The target is Hypoxic response protein 1.

Target sequence: MPKAKDIMTTDVVTIQGTATVAEAVALMKQKGVRSLIVDRRSEEDAYGIVTQRDIVYKVVAKGLSPESVQVHEIMSKPLVVVNPNLDVKYVARLLANTGLSRAPVIGDHRLMGVVSLSDIVNKAM

Starting binder sequence: MSKSIKKRAKEFAEFIQEIAEDDDQSEALKDAIEQLEQFIKSLKDDDDDELVKFLRKIIKVIKKR

All structures and binding effects described here are predicted by computation, and none has been measured in the laboratory.

## Design 1: F15L and E18R

For the F15L and E18R variant, predicted affinity falls relative to the starting binder, which serves as the first baseline. Both positions lie in the binder's first helix, where F15 rests against target L86, Y90 and L94, and E18 only grazes target R93. The variant cannot be placed reliably on the target, so its contacts are unknown and neither mutation can be singled out. Both are discarded.

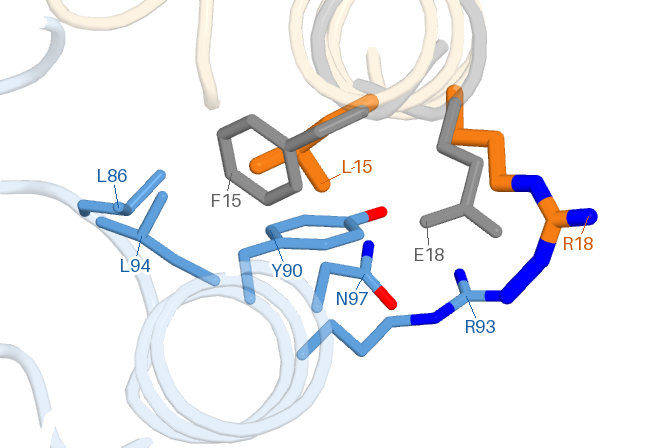
F15L and E18R near target L86, Y90, R93 and L94, with old side chains in gray, new ones in orange and target residues in blue. In every panel, a dashed line is a polar contact in that particular model; the text counts only contacts that most of the models share.

## Design 2: E18F

Next to the baseline, the E18F variant is predicted to bind about equally well. The phenylalanine lies against target R93, which the glutamate scarcely reaches. Elsewhere, binder R8 gains contact with target V80, and binder E11 with target N97 and T98. These added contacts bring no clear benefit, and the mutation is not kept.

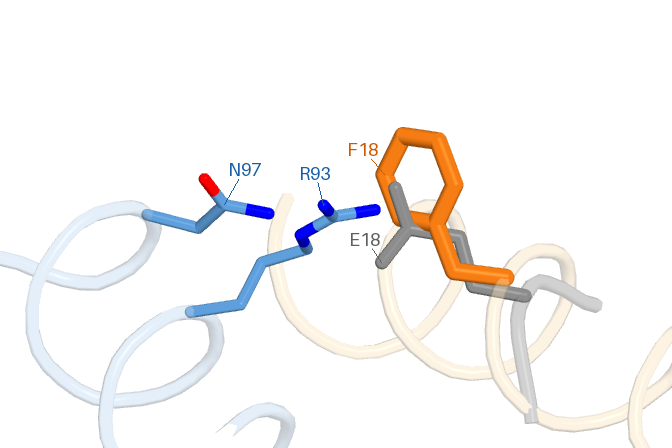
E18F beside target R93 and N97.

## Design 3: A28M

Carrying A28M, the binder is expected to bind worse than the baseline. A28, in the second helix, sets its methyl group against target N83 and L86. No dependable arrangement of the complex emerges with methionine, which suggests that the space is too shallow for a long side chain. The alanine stays.

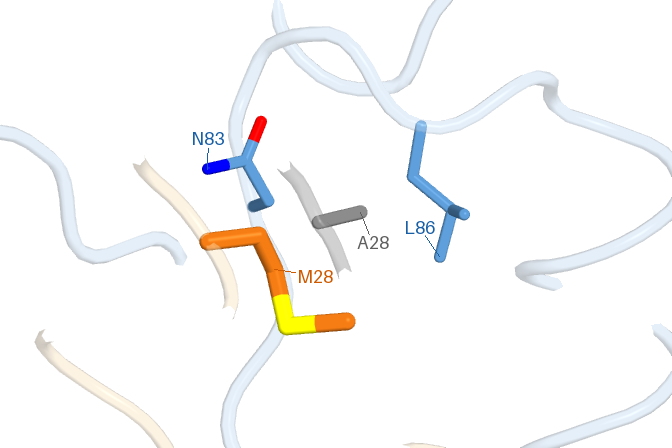
A28M with target N83 and L86.

## Design 4: Q25L

With Q25L, computed affinity drops below that of the baseline. Q25, early in the second helix, forms hydrogen bonds with the target backbone at N85 and D87 and with the D87 side chain, and it also touches target L86 and Y90. Leucine's side chain can form none of these bonds, a plausible reason why the variant has no well-defined position on the target. Glutamine is retained.

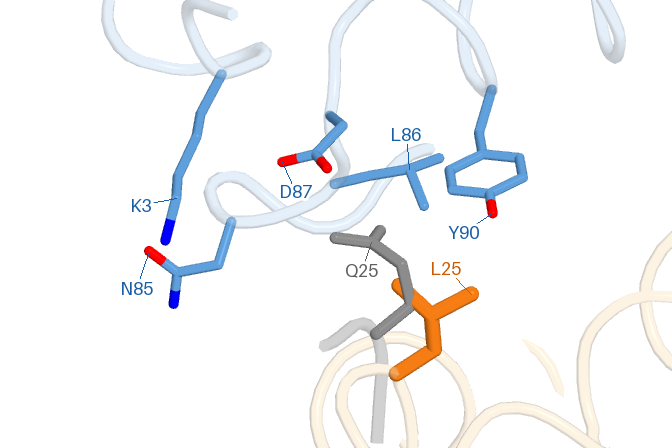
Q25L among target N85, L86, D87 and Y90.

## Design 5: F15G

Compared with the baseline, the F15G variant is predicted to bind far better. The ring that lies against target L86, Y90 and L94 is removed, leaving a glycine that only brushes target L94 and N97. Along the same helix, binder R8 now meets target V80, and binder E11 meets target N97 and T98. Binder D22 no longer sits close to the like charge of target D87, although binder Q25 loses its contact with target L86 and binder E27 its hydrogen bond to target N85.

Glycine usually destabilizes a helix, so the gain may come from a better overall fit once the side chain is gone. Leucine, tried in Design 1, would preserve much of the bulk. The new R8 and E11 contacts are unlikely to be the whole explanation, since they also appear with E18F. The F15G variant becomes the baseline.

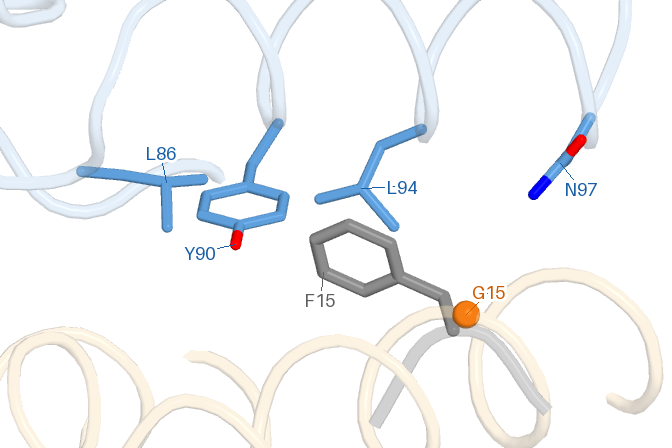
F15G facing target L86, Y90, L94 and N97.

## Design 6: E11R and F39Y

Carrying E11R and F39Y, the binder improves on the baseline in modelled binding. In the first helix, E11 touches target N97 and T98, whereas R11 touches only N97. In the second helix, Y39 lies against target L79 just as F39 does. The contacts do not explain the gain, which could come from the charge reversal, the added hydroxyl or both. The two mutations join F15G in the baseline.

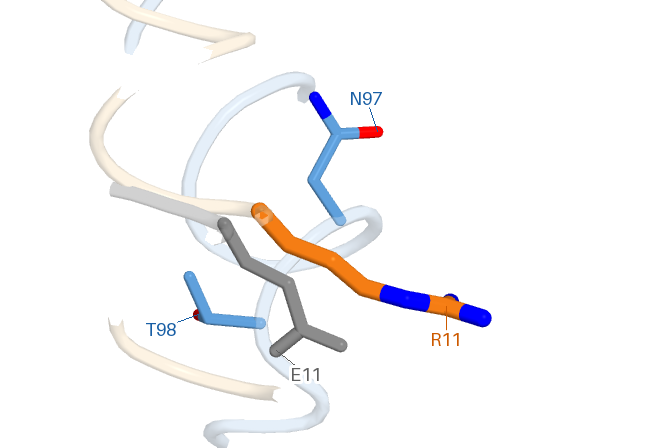
E11R next to target N97 and T98.

## Design 7: I19V and L43R

For the I19V and L43R variant, predicted affinity falls far below the baseline. I19, in the first helix, makes hydrophobic contact with target Y90 and L94, while L43, in the second, has no consistent partner on the target. The variant yields no trustworthy complex. Valine may be too short to fill the space, or arginine may disturb the binder's own fold, and neither is adopted.

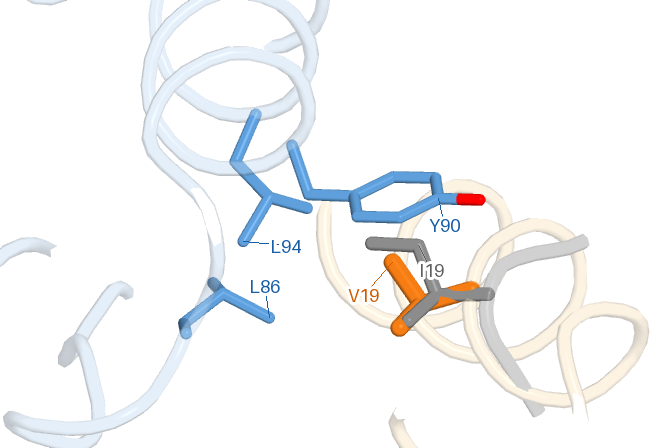
I19V opposite target L86, Y90 and L94.

## Design 8: L29Y and L43R

Next to the baseline, the L29Y and L43R variant is expected to bind far worse. Both leucines belong to the second helix, and only L29 makes even a marginal contact, with target L86. How the variant would sit on the target is unresolved. Because so little direct contact is at stake, disturbed packing within the binder is a reasonable inference. Both leucines are kept.

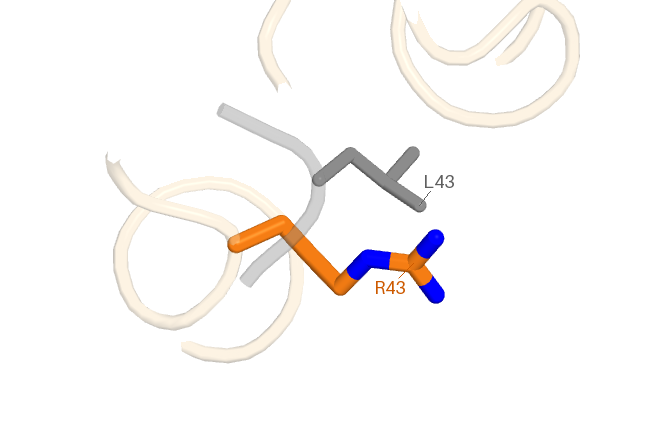
L43R, with the variant laid onto the earlier design's pose and no target residue near enough to draw.

## Design 9: R11K and F12A

With R11K and F12A in its first helix, the binder is predicted to bind worse than the baseline. K11 preserves the contact with target N97. F12, however, spans target L79, V80 and L94, and alanine reaches only L79. Binder R8 also loses target V80 and L100, and binder Q35 loses target L79, while binder Q25 and Y39 gain target L86 and K77, respectively. Removing the ring from this hydrophobic patch is the likelier cause, although it is not tested alone. The baseline is unchanged.

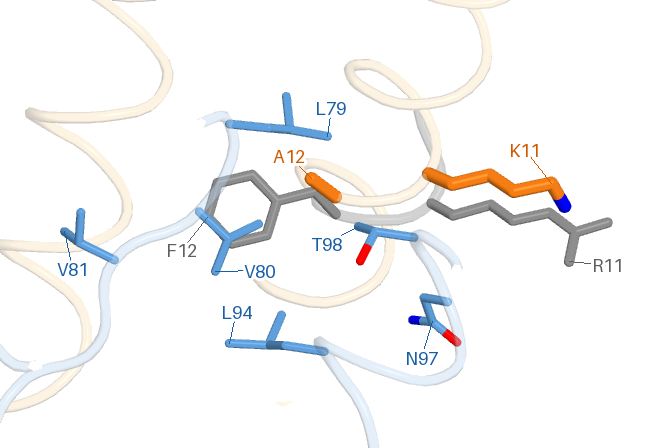
F12A and R11K with target L79, V80, L94 and N97.

## Design 10: R8G and K30R

For the R8G and K30R variant, computed affinity drops sharply from the baseline. R8 extends from the first helix across target V80, T98 and L100 and forms a hydrogen bond with the T98 backbone. K30, in the second helix, makes no lasting target contact. The variant has no reliable binding position, perhaps because glycine gives up all of those side-chain interactions, though an effect of K30R cannot be excluded. Neither mutation is retained.

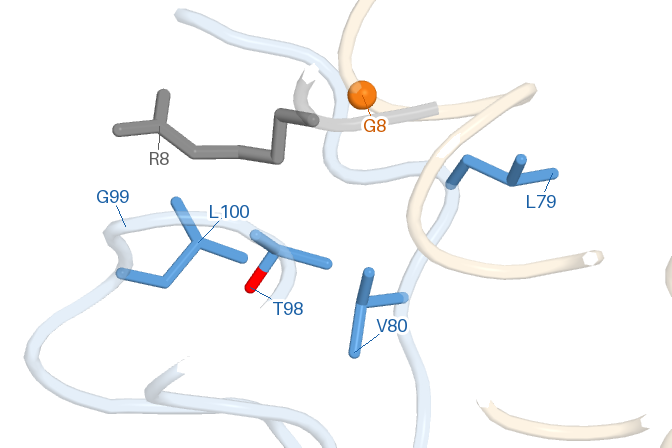
R8G near target V80, T98 and L100.

## Design 11: L29Y

Set against the baseline, the variant with L29Y alone is predicted to bind far worse. Tyrosine loses the leucine's faint contact with target L86, and binder Q35 loses both its hydrogen bond to the target P78 backbone and its contact with target L79. A salt bridge appears between binder E18 and target R93, and binder I19 and D31 gain contact with target L86 and N83, respectively, without making up the loss.

The larger ring may alter how the binder's helices fit together. L29Y could therefore account for the outcome of Design 8 by itself, although this does not show that L43R is harmless. Leucine remains at position 29.

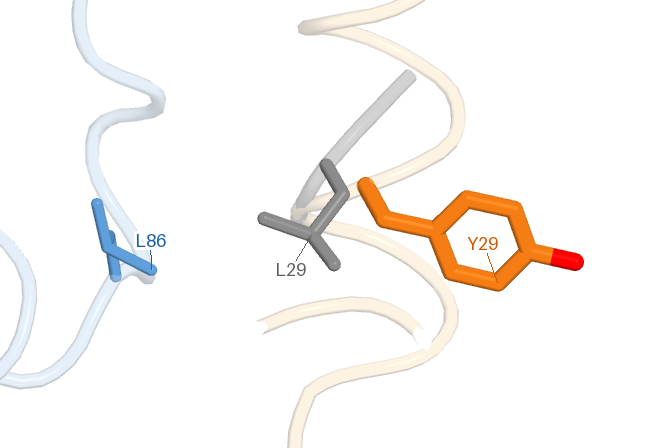
L29Y beside target L86.

## Design 12: K7R and V52I

Carrying K7R and V52I, the binder is expected to bind much like the baseline. Position 7 in the first helix and position 52 in the third form no persistent target contact before or after mutation. One change preserves a positive charge and the other a branched hydrophobic side chain, consistent with the neutral result. Neither is carried forward.

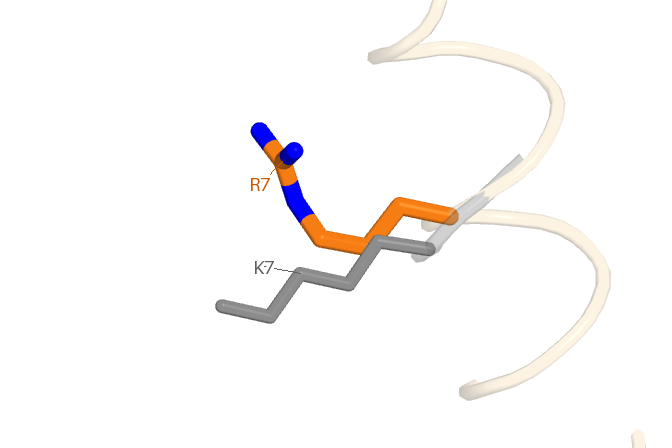
K7R, with no target residue close enough to be shown.

## Design 13: A9V and D45G

With A9V and D45G, modelled affinity declines relative to the baseline. In the first helix, valine turns the slight contact of A9 with target L79 into a fuller one, but neighbouring binder R8 loses target V80. Position 45 lies in a loop and does not steadily engage the target as either residue. Crowding by valine or a more flexible loop could be responsible, and both mutations are set aside.

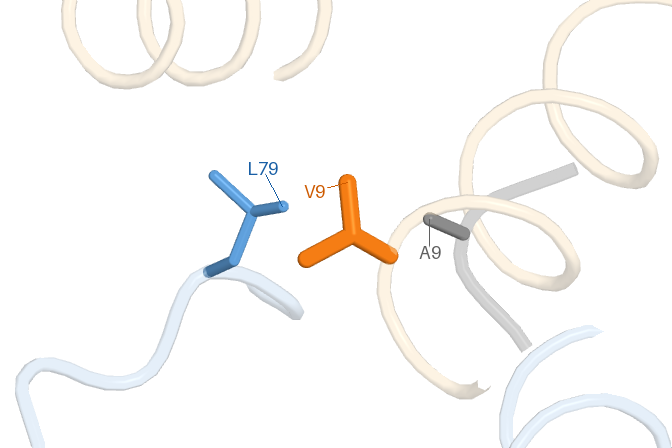
A9V next to target L79.

## Design 14: G15D and L29Y

Next to the baseline, the G15D and L29Y variant is predicted to bind far worse. G15 lies just within reach of target L94 and N97, as L29 does of target L86, but the variant gives no credible complex for comparison. Aspartate restores bulk and puts a charge beside a hydrophobic residue, which may be unfavorable. However, L29Y is so damaging alone that the effect of G15D remains unknown. The baseline stands.

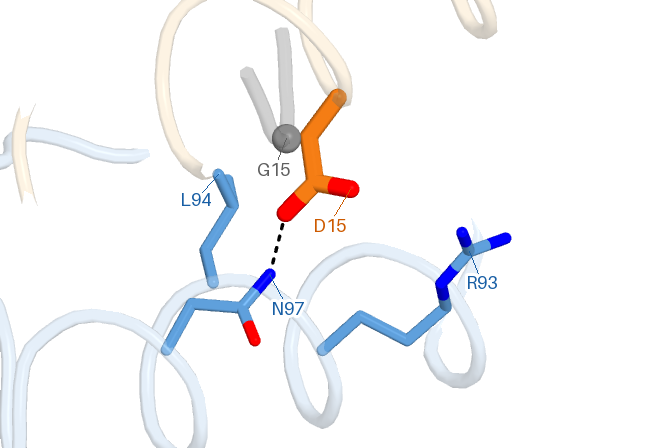
G15D near target R93, L94 and N97.

## Design 15: F12V and I19P

Carrying F12V and I19P, the binder is expected to bind far worse than the baseline. Both mutations alter the hydrophobic face of the first helix, where F12 meets target L79, V80 and L94, and I19 meets target Y90 and L94. Valine covers less surface than phenylalanine, and proline tends to break a helix. Either could explain why the variant's placement is uncertain, and both are dropped.

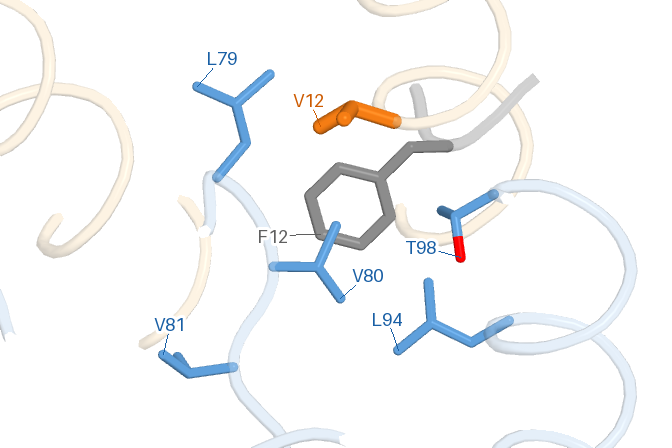
F12V facing target L79, V80 and L94.

## Design 16: I19L and E34W

For the I19L and E34W variant, predicted affinity falls steeply relative to the baseline. Leucine changes the branching of the side chain that fits against target Y90 and L94. Tryptophan adds a large ring to the second helix, where E34 only skims target H109. With no dependable model of the complex, the contacts cannot distinguish these effects, and neither mutation is kept.

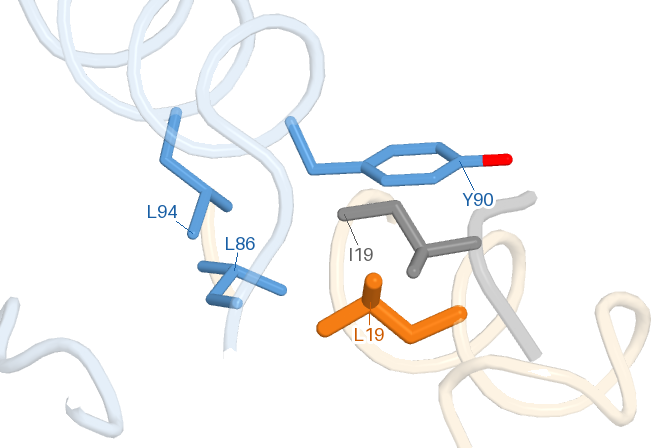
I19L with target L86, Y90 and L94.

## Design 17: K3L and D23P

Compared with the baseline, the K3L and D23P variant is predicted to bind better. In the binder's N-terminal loop, K3 has no stable target partner, whereas L3 rests on target T98. Position 23 makes no consistent target contact in either form, but it lies at the start of the second helix, where proline is often well tolerated.

The hydrogen bonds to the target backbone also shift. Binder R11 gains one to N97, binder R8 loses its bond to T98, and binder Q35 exchanges P78 for L79. The gain may reflect the new leucine contact, a stiffer helix start or both. The two mutations are carried forward.

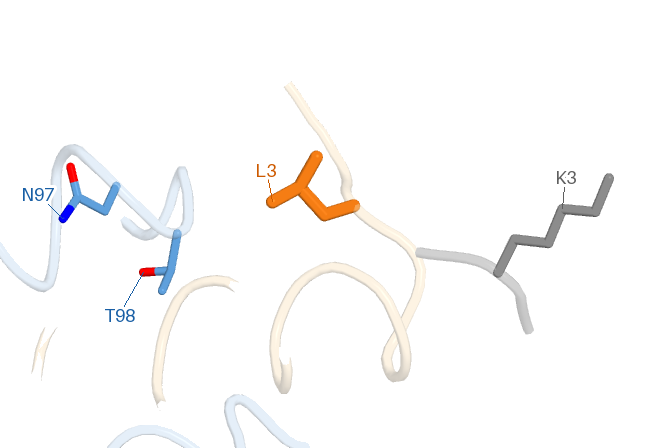
K3L near target N97 and T98, with the old binder laid onto the new pose.

## The resulting binder and the target's preferences

The best design overall is Design 17, which combines K3L, E11R, F15G, D23P and F39Y. It is predicted to bind far better than the starting binder, and its interface is modelled with confidence.

Final binder sequence: MSLSIKKRAKRFAEGIQEIAEDPDQSEALKDAIEQLEQYIKSLKDDDDDELVKFLRKIIKVIKKR

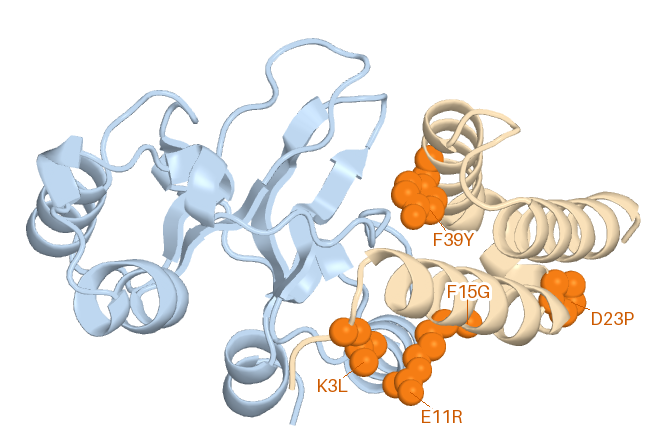
The whole final complex, with the target in pale blue, the binder in pale orange and the side chains that differ from the start as orange spheres.

The predictions favor a binder whose first helix covers target L79, V80, Y90 and L94 with a large hydrophobic residue at position 12 and isoleucine at 19. Between them they favor glycine at 15, the only mutation shown to help on its own. Long basic side chains at 8 and 11 reach the target around N97, T98 and L100, with binder R8 also bonding to the target K77 backbone in the final model. Binder L3 adds contact with target T98, and binder I5 and Y39 with target L79.

Along the second helix and the loop before it, the predictions favor mainly polar side chains that form hydrogen bonds. Binder D22, Q25, D31 and Q35 pair with target Y90, D87, N83 and the L79 backbone, respectively, although only Q25 is tested directly. Among them, a small alanine at 28 suits the space beside target N83 and L86.

The clearest changes to avoid are leucine at 25, methionine at 28 and tyrosine at 29. Shortening R8 or F12, replacing I19 and introducing L43R are also disfavored, but only on the evidence of paired mutations. Overall, predicted binding to this target appears to depend more on how well the two helices fit than on simply adding contacts.